Target, cytochrome c oxidase assembly factor 5 from Chytridiomycetes: MPSCKKLFDDLVVCLSASDCVLVEKNRVKECLDKKHDESVPKECRLLQESYFACKRSVVDPRRRFRGPLGGRPEDSNSNDDNQ

Starting binder, a minibinder of 92 residues: HSEEEREIRELRRIIRMLLRELERLARKLRRIAREDPSEEEELRKVERKLRIFRRRRKKAKTPEELEELIDDIGRLVTFVELYIHLYKRDNQ

The structures and outcomes below are computed by a structure prediction model, not measured, and real binding may differ.

### Mutant 1: E10D + Y87R

In this model, E10D + Y87R appeared to leave the binder worse at binding the target. Binder residue E10, on the first helix, had only brushed the target's R62, and the shorter D10 lost even that. Y87, near the end of the third helix, had lain against the target's K29. R87 still lay there, but brought a second positive charge beside the lysine, a likely source of repulsion. The pair cannot be separated here, and neither mutation was kept.

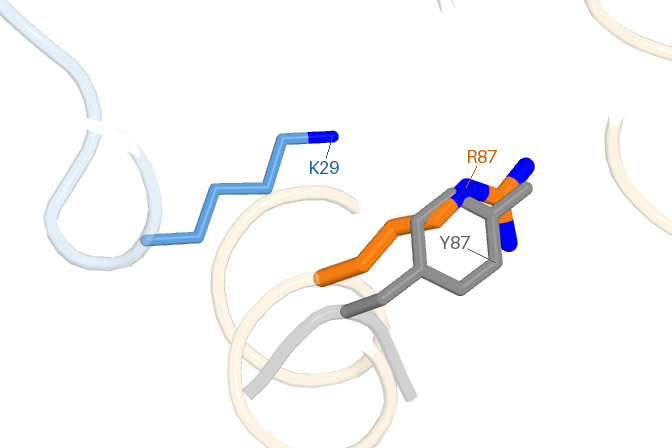
The Y87R mutation beside the target's K29, with the old side chain in gray, the new one in orange and the target in blue. Only one of the repeated predictions is pictured each time, with dashes for its possible hydrogen bonds; the description keeps to bonds found in a majority of the models.

### Mutant 2: Y87H

With Y87H, the binder was expected to bind just as tightly as the starting design, still the best design so far. The tyrosine's contact with the target's K29 gave way to a hydrogen bond from H87 to the same lysine. Histidine is also aromatic, and usually carries little charge, so it probably avoids most of the repulsion an arginine would meet. The tyrosine stayed.

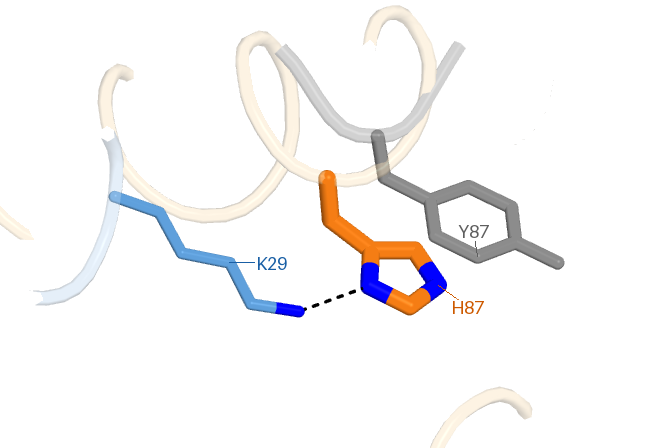
The Y87H mutation and the target's K29.

### Mutant 3: Y83W

It was Y83W that was evaluated next, and the resulting binder was predicted to be as tight a binder of the target as the best design so far. Y83 sits one helical turn before Y87 and also covered the target's K29. W83 kept that contact and reached the neighboring E30 as well. One large aromatic ring had replaced another, which may be why so little changed. Y83 was retained.

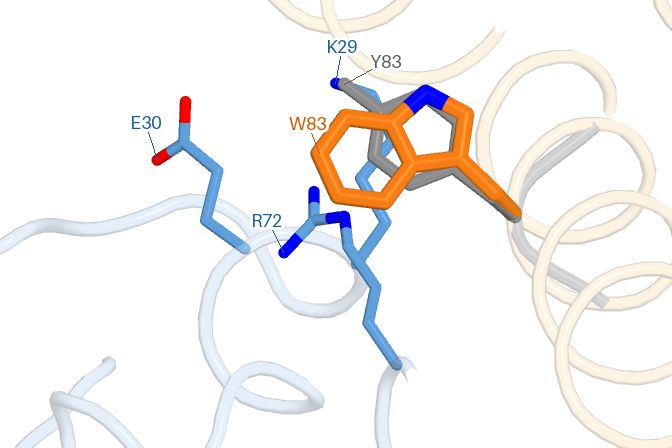
The Y83W mutation near the target's K29, E30 and R72.

### Mutant 4: E81K + Y83R

Of the two, the best design so far and the E81K + Y83R variant, the predicted better binder was the best design so far. In it, E81 on the third helix formed a salt bridge with the target's K55, and Y83 lay against the target's K29. The model could not place either new side chain with confidence. Both mutations put positive charge near target lysines, which probably counted against them, though their shares are unknown. Neither was carried forward.

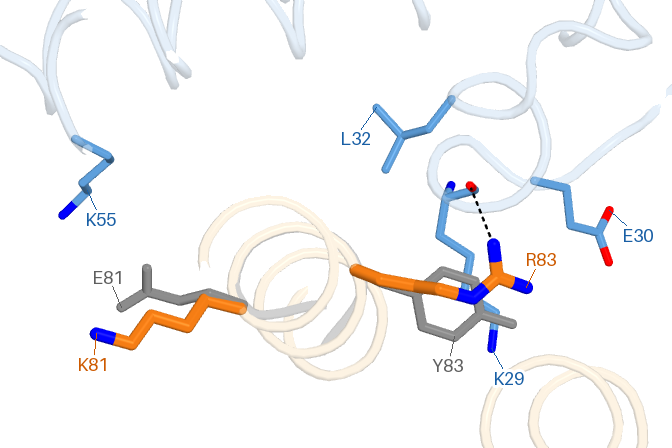
The Y83R and E81K mutations, with the target's K29, E30, L32 and K55.

### Mutant 5: E67D

In this model, E67D appeared to leave the binder no better or worse at binding the target. E67, near the start of the third helix, had formed a salt bridge with the target's R62; the shorter D67 formed one with the adjacent R63 instead. The negative charge still had an arginine to pair with, which may explain the even result. E67 remained.

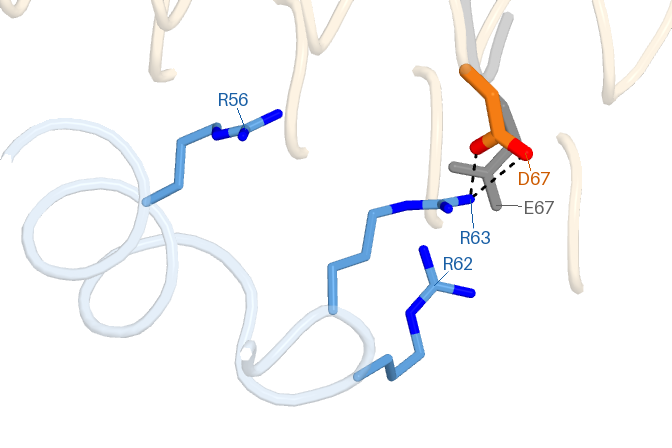
The E67D mutation among the target's R56, R62 and R63.

### Mutant 6: L43A

With L43A, the binder was expected to bind just as tightly. L43 lies on the second helix and made no lasting contact with the target, and neither did A43. Trimming a side chain that is away from the interface would be expected to matter little to binding, unless it disturbed the binder's own fold. The leucine was left in place.

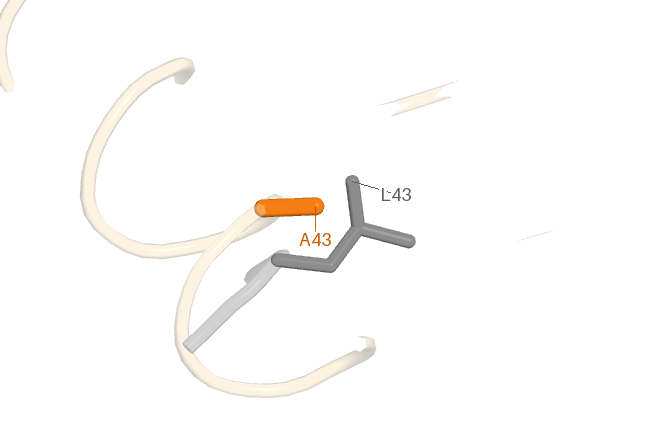
The L43A mutation, with no target residue close enough to be drawn.

### Mutant 7: T62S + H85F

It was T62S + H85F that was evaluated, and the resulting binder was predicted to be as tight a binder as the best design so far. Position 62, in a loop, stayed clear of the target with either residue. On the third helix, F85 rested on the target's F8 just as H85 had. Both are aromatic, so that contact probably changed little. Elsewhere, the binder's R75 came near the target's R56, a pairing of like charges. Neither mutation was kept.

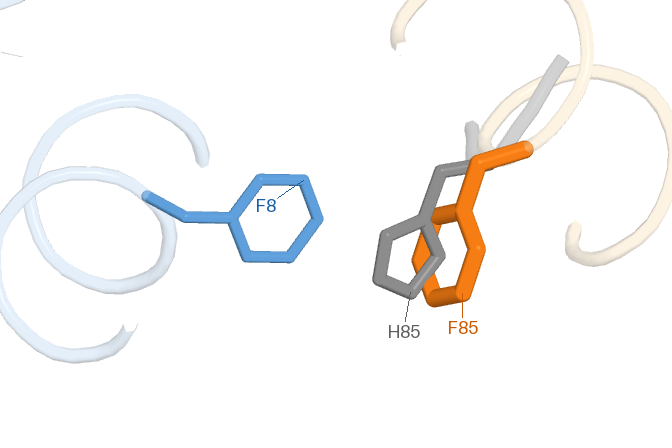
The H85F mutation against the target's F8.

### Mutant 8: F79Y

Of the two, the best design so far and the F79Y variant, the predicted better binder was the variant. F79, midway along the third helix, had covered the target's L32. Y79 kept that contact, added one with the target's F52, and its side chain made a hydrogen bond to the backbone of the target's D33. The added hydroxyl probably helped by supplying a polar contact while the ring stayed in place. This came despite the loss of the salt bridge between the binder's E81 and the target's K55. F79Y was carried forward.

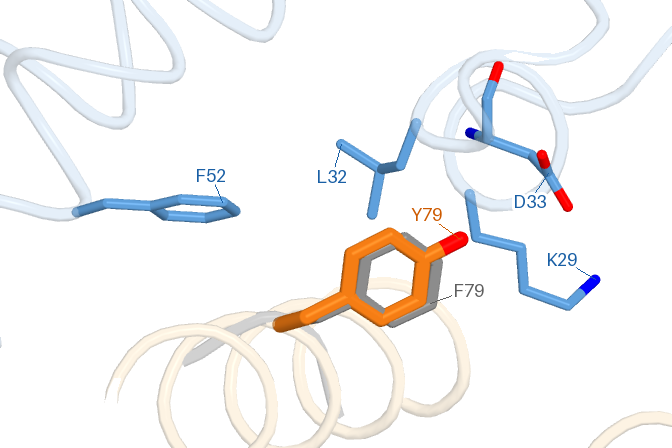
The F79Y mutation with the target's K29, L32, D33 and F52.

### Mutant 9: L18I + R75H

In this model, L18I + R75H appeared to leave the binder no better or worse at binding the target. On the first helix, I18 grazed the target's V59 much as L18 had. On the third, R75 gave up its salt bridge with the target's E49, and H75 lay against the target's F52 instead. The aromatic contact may have made up for the lost charge pair. Neither mutation was adopted.

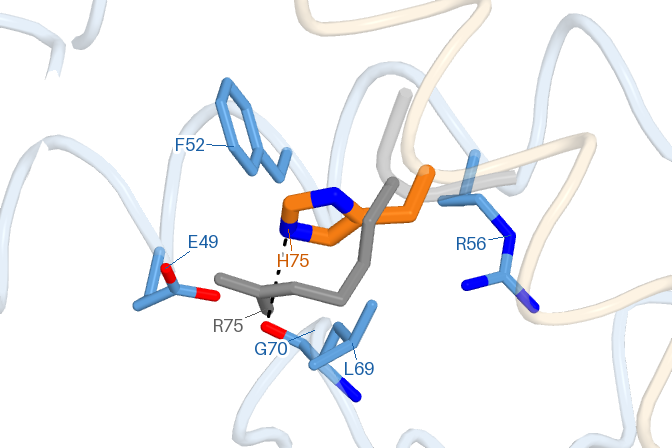
The R75H mutation near the target's E49, F52, R56, L69 and G70.

### Mutant 10: L86V

With L86V, the binder was expected to bind much less tightly. L86, on the third helix, had been in contact with the target's F8, V28, K29 and L32. V86 touched only V28, and the binder's predicted position shifted. Valine is the smaller side chain and probably left part of this greasy site unfilled. A regained salt bridge between the binder's E81 and the target's K55 did not make up the difference. L86 stayed.

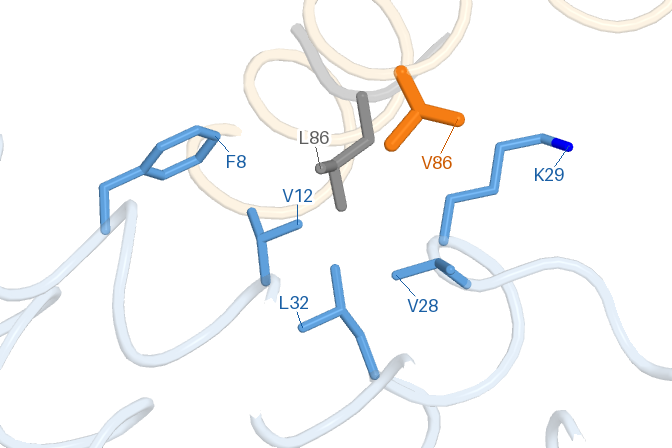
The L86V mutation and the target's F8, V12, V28, K29 and L32.

### Mutant 11: E10R + G74L

It was E10R + G74L that was evaluated, and the resulting binder was predicted to be a tighter binder of the target than the best design so far. R10, on the first helix, formed a salt bridge with the target's D60, though it also lay against the positively charged R62. On the third helix, G74 had no side chain to offer; L74 covered the target's F52, K55, R56 and V59. The binder shifted, and some contacts were lost, including those of T78 and Y79 with the target's F52. The added charge pair and greasy surface probably outweighed this, but the two mutations' shares cannot be told apart. Both were carried forward.

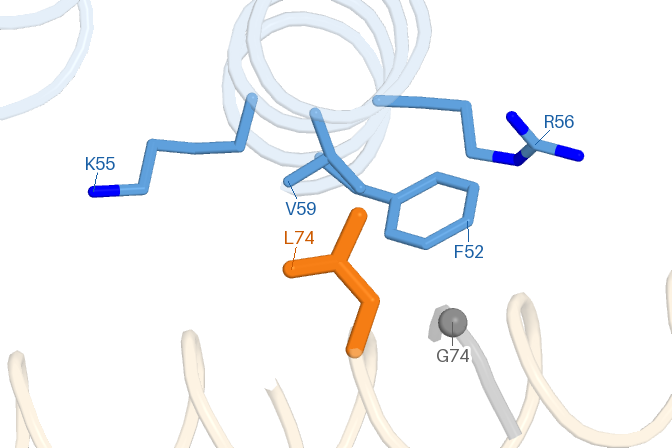
The G74L mutation with the target's F52, K55, R56 and V59.

### Mutant 12: D90Q

Of the two, the best design so far and the D90Q variant, the predicted better binder was the best design so far, by a wide margin. D90, close to the end of the third helix, had only skimmed the target's R27, whereas Q90 lay more firmly against it. The loss of a negative charge near an arginine may have hurt, but the contacts do not account for so large an effect. D90 was retained.

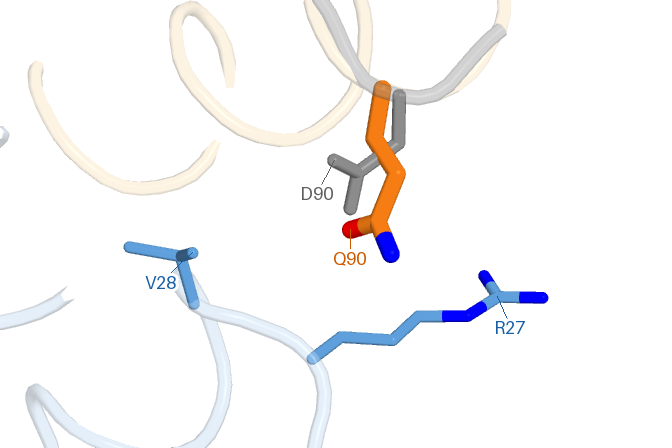
The D90Q mutation near the target's R27 and V28.

### Mutant 13: L82V

In this model, L82V appeared to leave the binder better at binding the target. L82, on the third helix, sat among the target's F8, L11, L32 and Y51, and V82 touched the same four residues. The smaller side chain may simply fit this greasy pocket better, but the contacts themselves do not show why. L82V was carried forward.

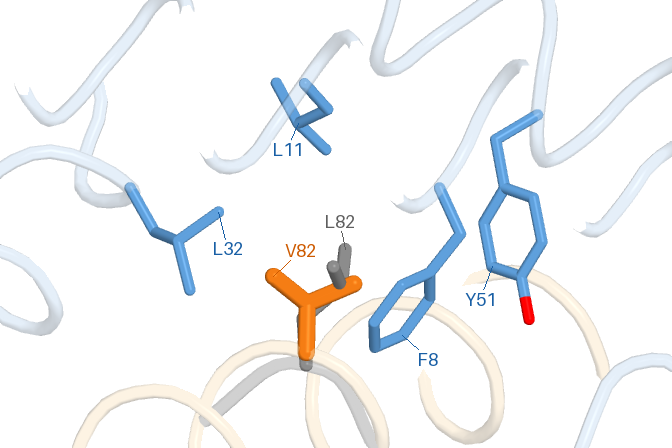
The L82V mutation among the target's F8, L11, L32 and Y51.

### Mutant 14: Y79Q

With Y79Q, the binder was expected to bind much less tightly. Y79 had covered the target's L32; Q79 only skimmed L32 and Q48. Nearby, V82 lost its contacts with the target's L11 and Y51, and Y83 lost its own with L32. A polar, non-aromatic side chain probably makes a poor cover for leucine. A new salt bridge between the binder's E7 and the target's R62 did not rescue the mutant, and Y79 stayed.

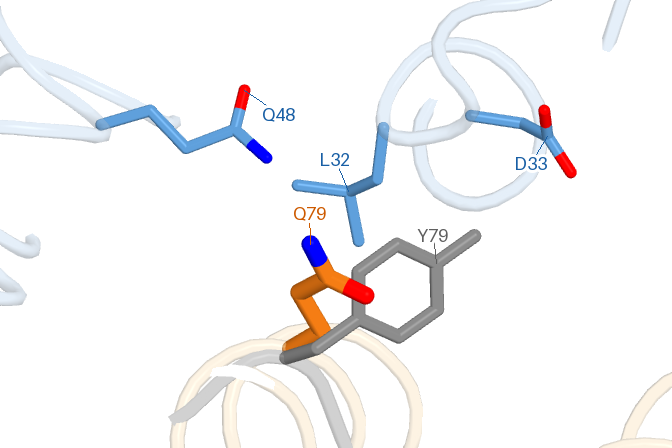
The Y79Q mutation with the target's L32, D33 and Q48.

### Mutant 15: I14E + R75K

It was I14E + R75K that was evaluated, and the resulting binder was predicted to be a looser binder of the target than the best design so far. I14, on the first helix, had lain against the target's V59 and D60. E14 gained salt bridges with the target's R56 and R63, but sat close to the like-charged D60. K75 kept R75's contact with the target's F52 and lost its salt bridge with E49. The binder also shifted, exchanging several other charge pairs. Repulsion from D60 may have contributed, but the two mutations cannot be separated. Neither was kept.

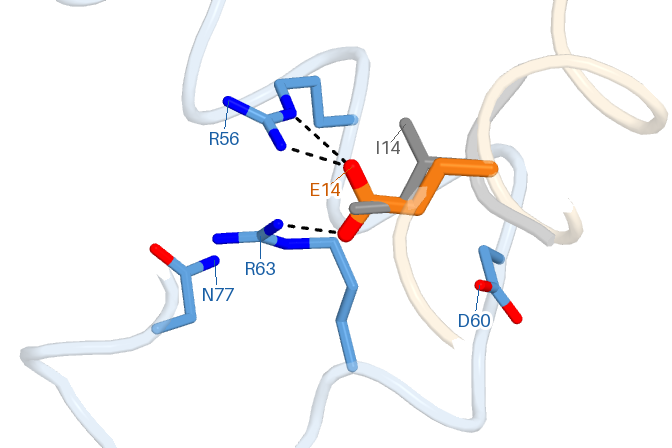
The I14E mutation near the target's R56, D60, R63 and N77.

### Mutant 16: Y87R

Of the two, the best design so far and the Y87R variant, the predicted better binder was the best design so far, by a wide margin. This was the substitution from the first mutant, now alone and on an improved background. R87 again lay against the target's K29, as Y87 had. With no other mutation present, the loss belongs to Y87R, and repulsion between the two positive charges is the likely reason. Y87 remained.

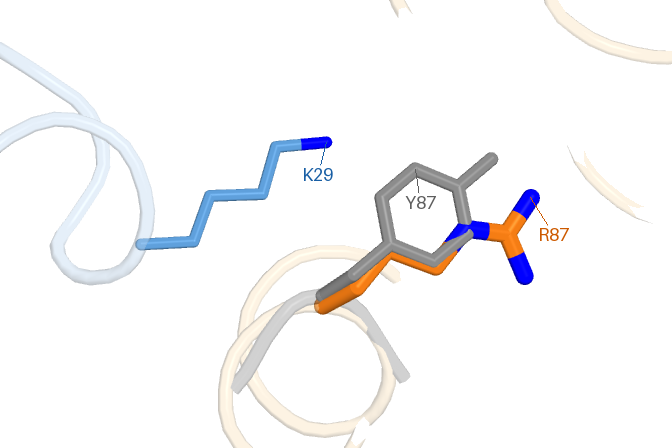
The Y87R mutation beside the target's K29, on the later background.

### Mutant 17: I14R

In this model, I14R appeared to leave the binder much worse at binding the target. R14 still touched the target's V59, and its side chain made a hydrogen bond to that residue's backbone, but the contact with D60 was gone. The binder's M17 and L18 also lost their hold on V59, and I70 lost its contact with the target's R56. A long, charged side chain probably suits this greasy spot poorly. I14 stayed.

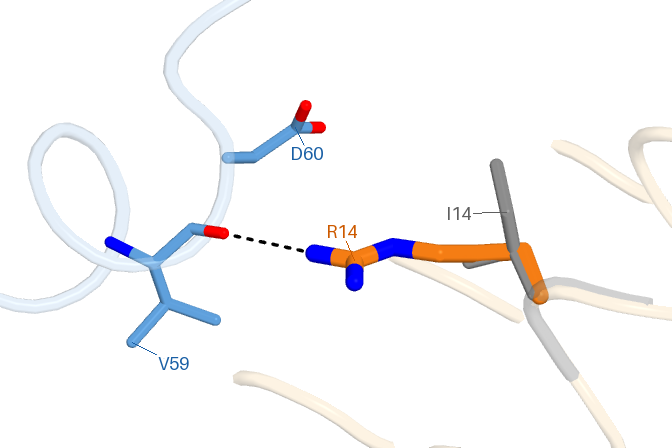
The I14R mutation with the target's V59 and D60.

### Mutant 18: D71Q

With D71Q, the binder was expected to bind just as tightly. D71, on the third helix, had touched the target's F52 and formed salt bridges with R56 and R63. Q71, being uncharged, lost both salt bridges and only grazed F52. The binder shifted, and its E21 formed a new salt bridge with the target's K55, which may have compensated in part. D71 was retained.

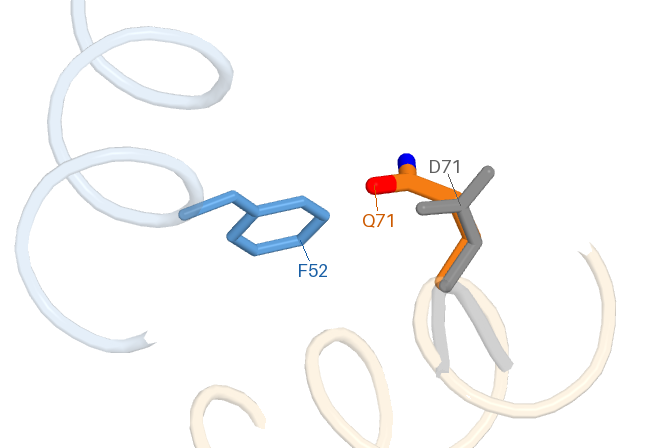
The D71Q mutation near the target's F52.

### The final design

The best design overall carried F79Y, E10R, G74L and L82V, and was predicted to bind the target much more tightly than the starting design.

Final binder: HSEEEREIRRLRRIIRMLLRELERLARKLRRIAREDPSEEEELRKVERKLRIFRRRRKKAKTPEELEELIDDILRLVTYVEVYIHLYKRDNQ

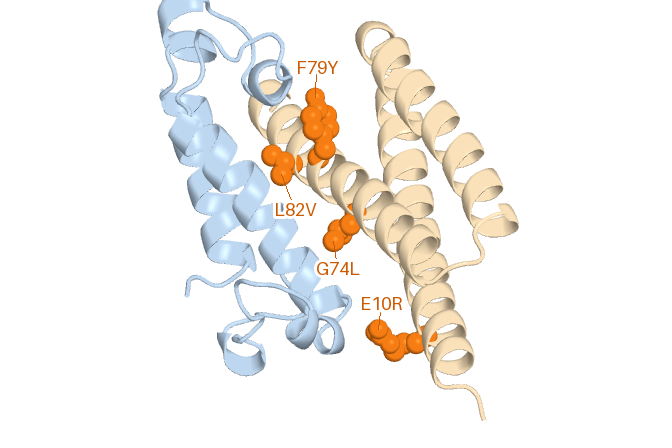
The whole final complex, with the target in pale blue, the binder in pale orange and the side chains that differ from the start as orange spheres.

### What this target wants from a binder

The predictions favor a third helix that lays a greasy, partly aromatic face on the target. Position 86 needs leucine, since valine lost most of its contacts, yet position 82 did better with valine: size has to be matched site by site. Position 79, over the target's L32, favors an aromatic side chain, with tyrosine ahead of phenylalanine and glutamine a poor choice. Leucine at 74 covers a broad patch around the target's F52 and V59, although it was tested only together with E10R.

Near the target's K29, positions 83 and 87 favor aromatic side chains. Tryptophan at 83 and histidine at 87 were tolerated, whereas arginine at 87 was costly. Arginine at 83 also appeared in a weaker mutant, but alongside E81K.

On the first helix, position 14 favors isoleucine. Arginine there was harmful, and glutamate did poorly in a mutant that also changed R75. Arginine at 10 can pair with the target's D60, though its own share of the gain is unknown.

The target's many arginines and lysines make acidic binder residues sensible around the rim, and D90 seems worth keeping. Not every charge pair is essential: E67D and D71Q were both tolerated. What the predictions most clearly advise against is positive charge against K29, charge in place of I14, and side chains too small or too polar to cover the greasy center.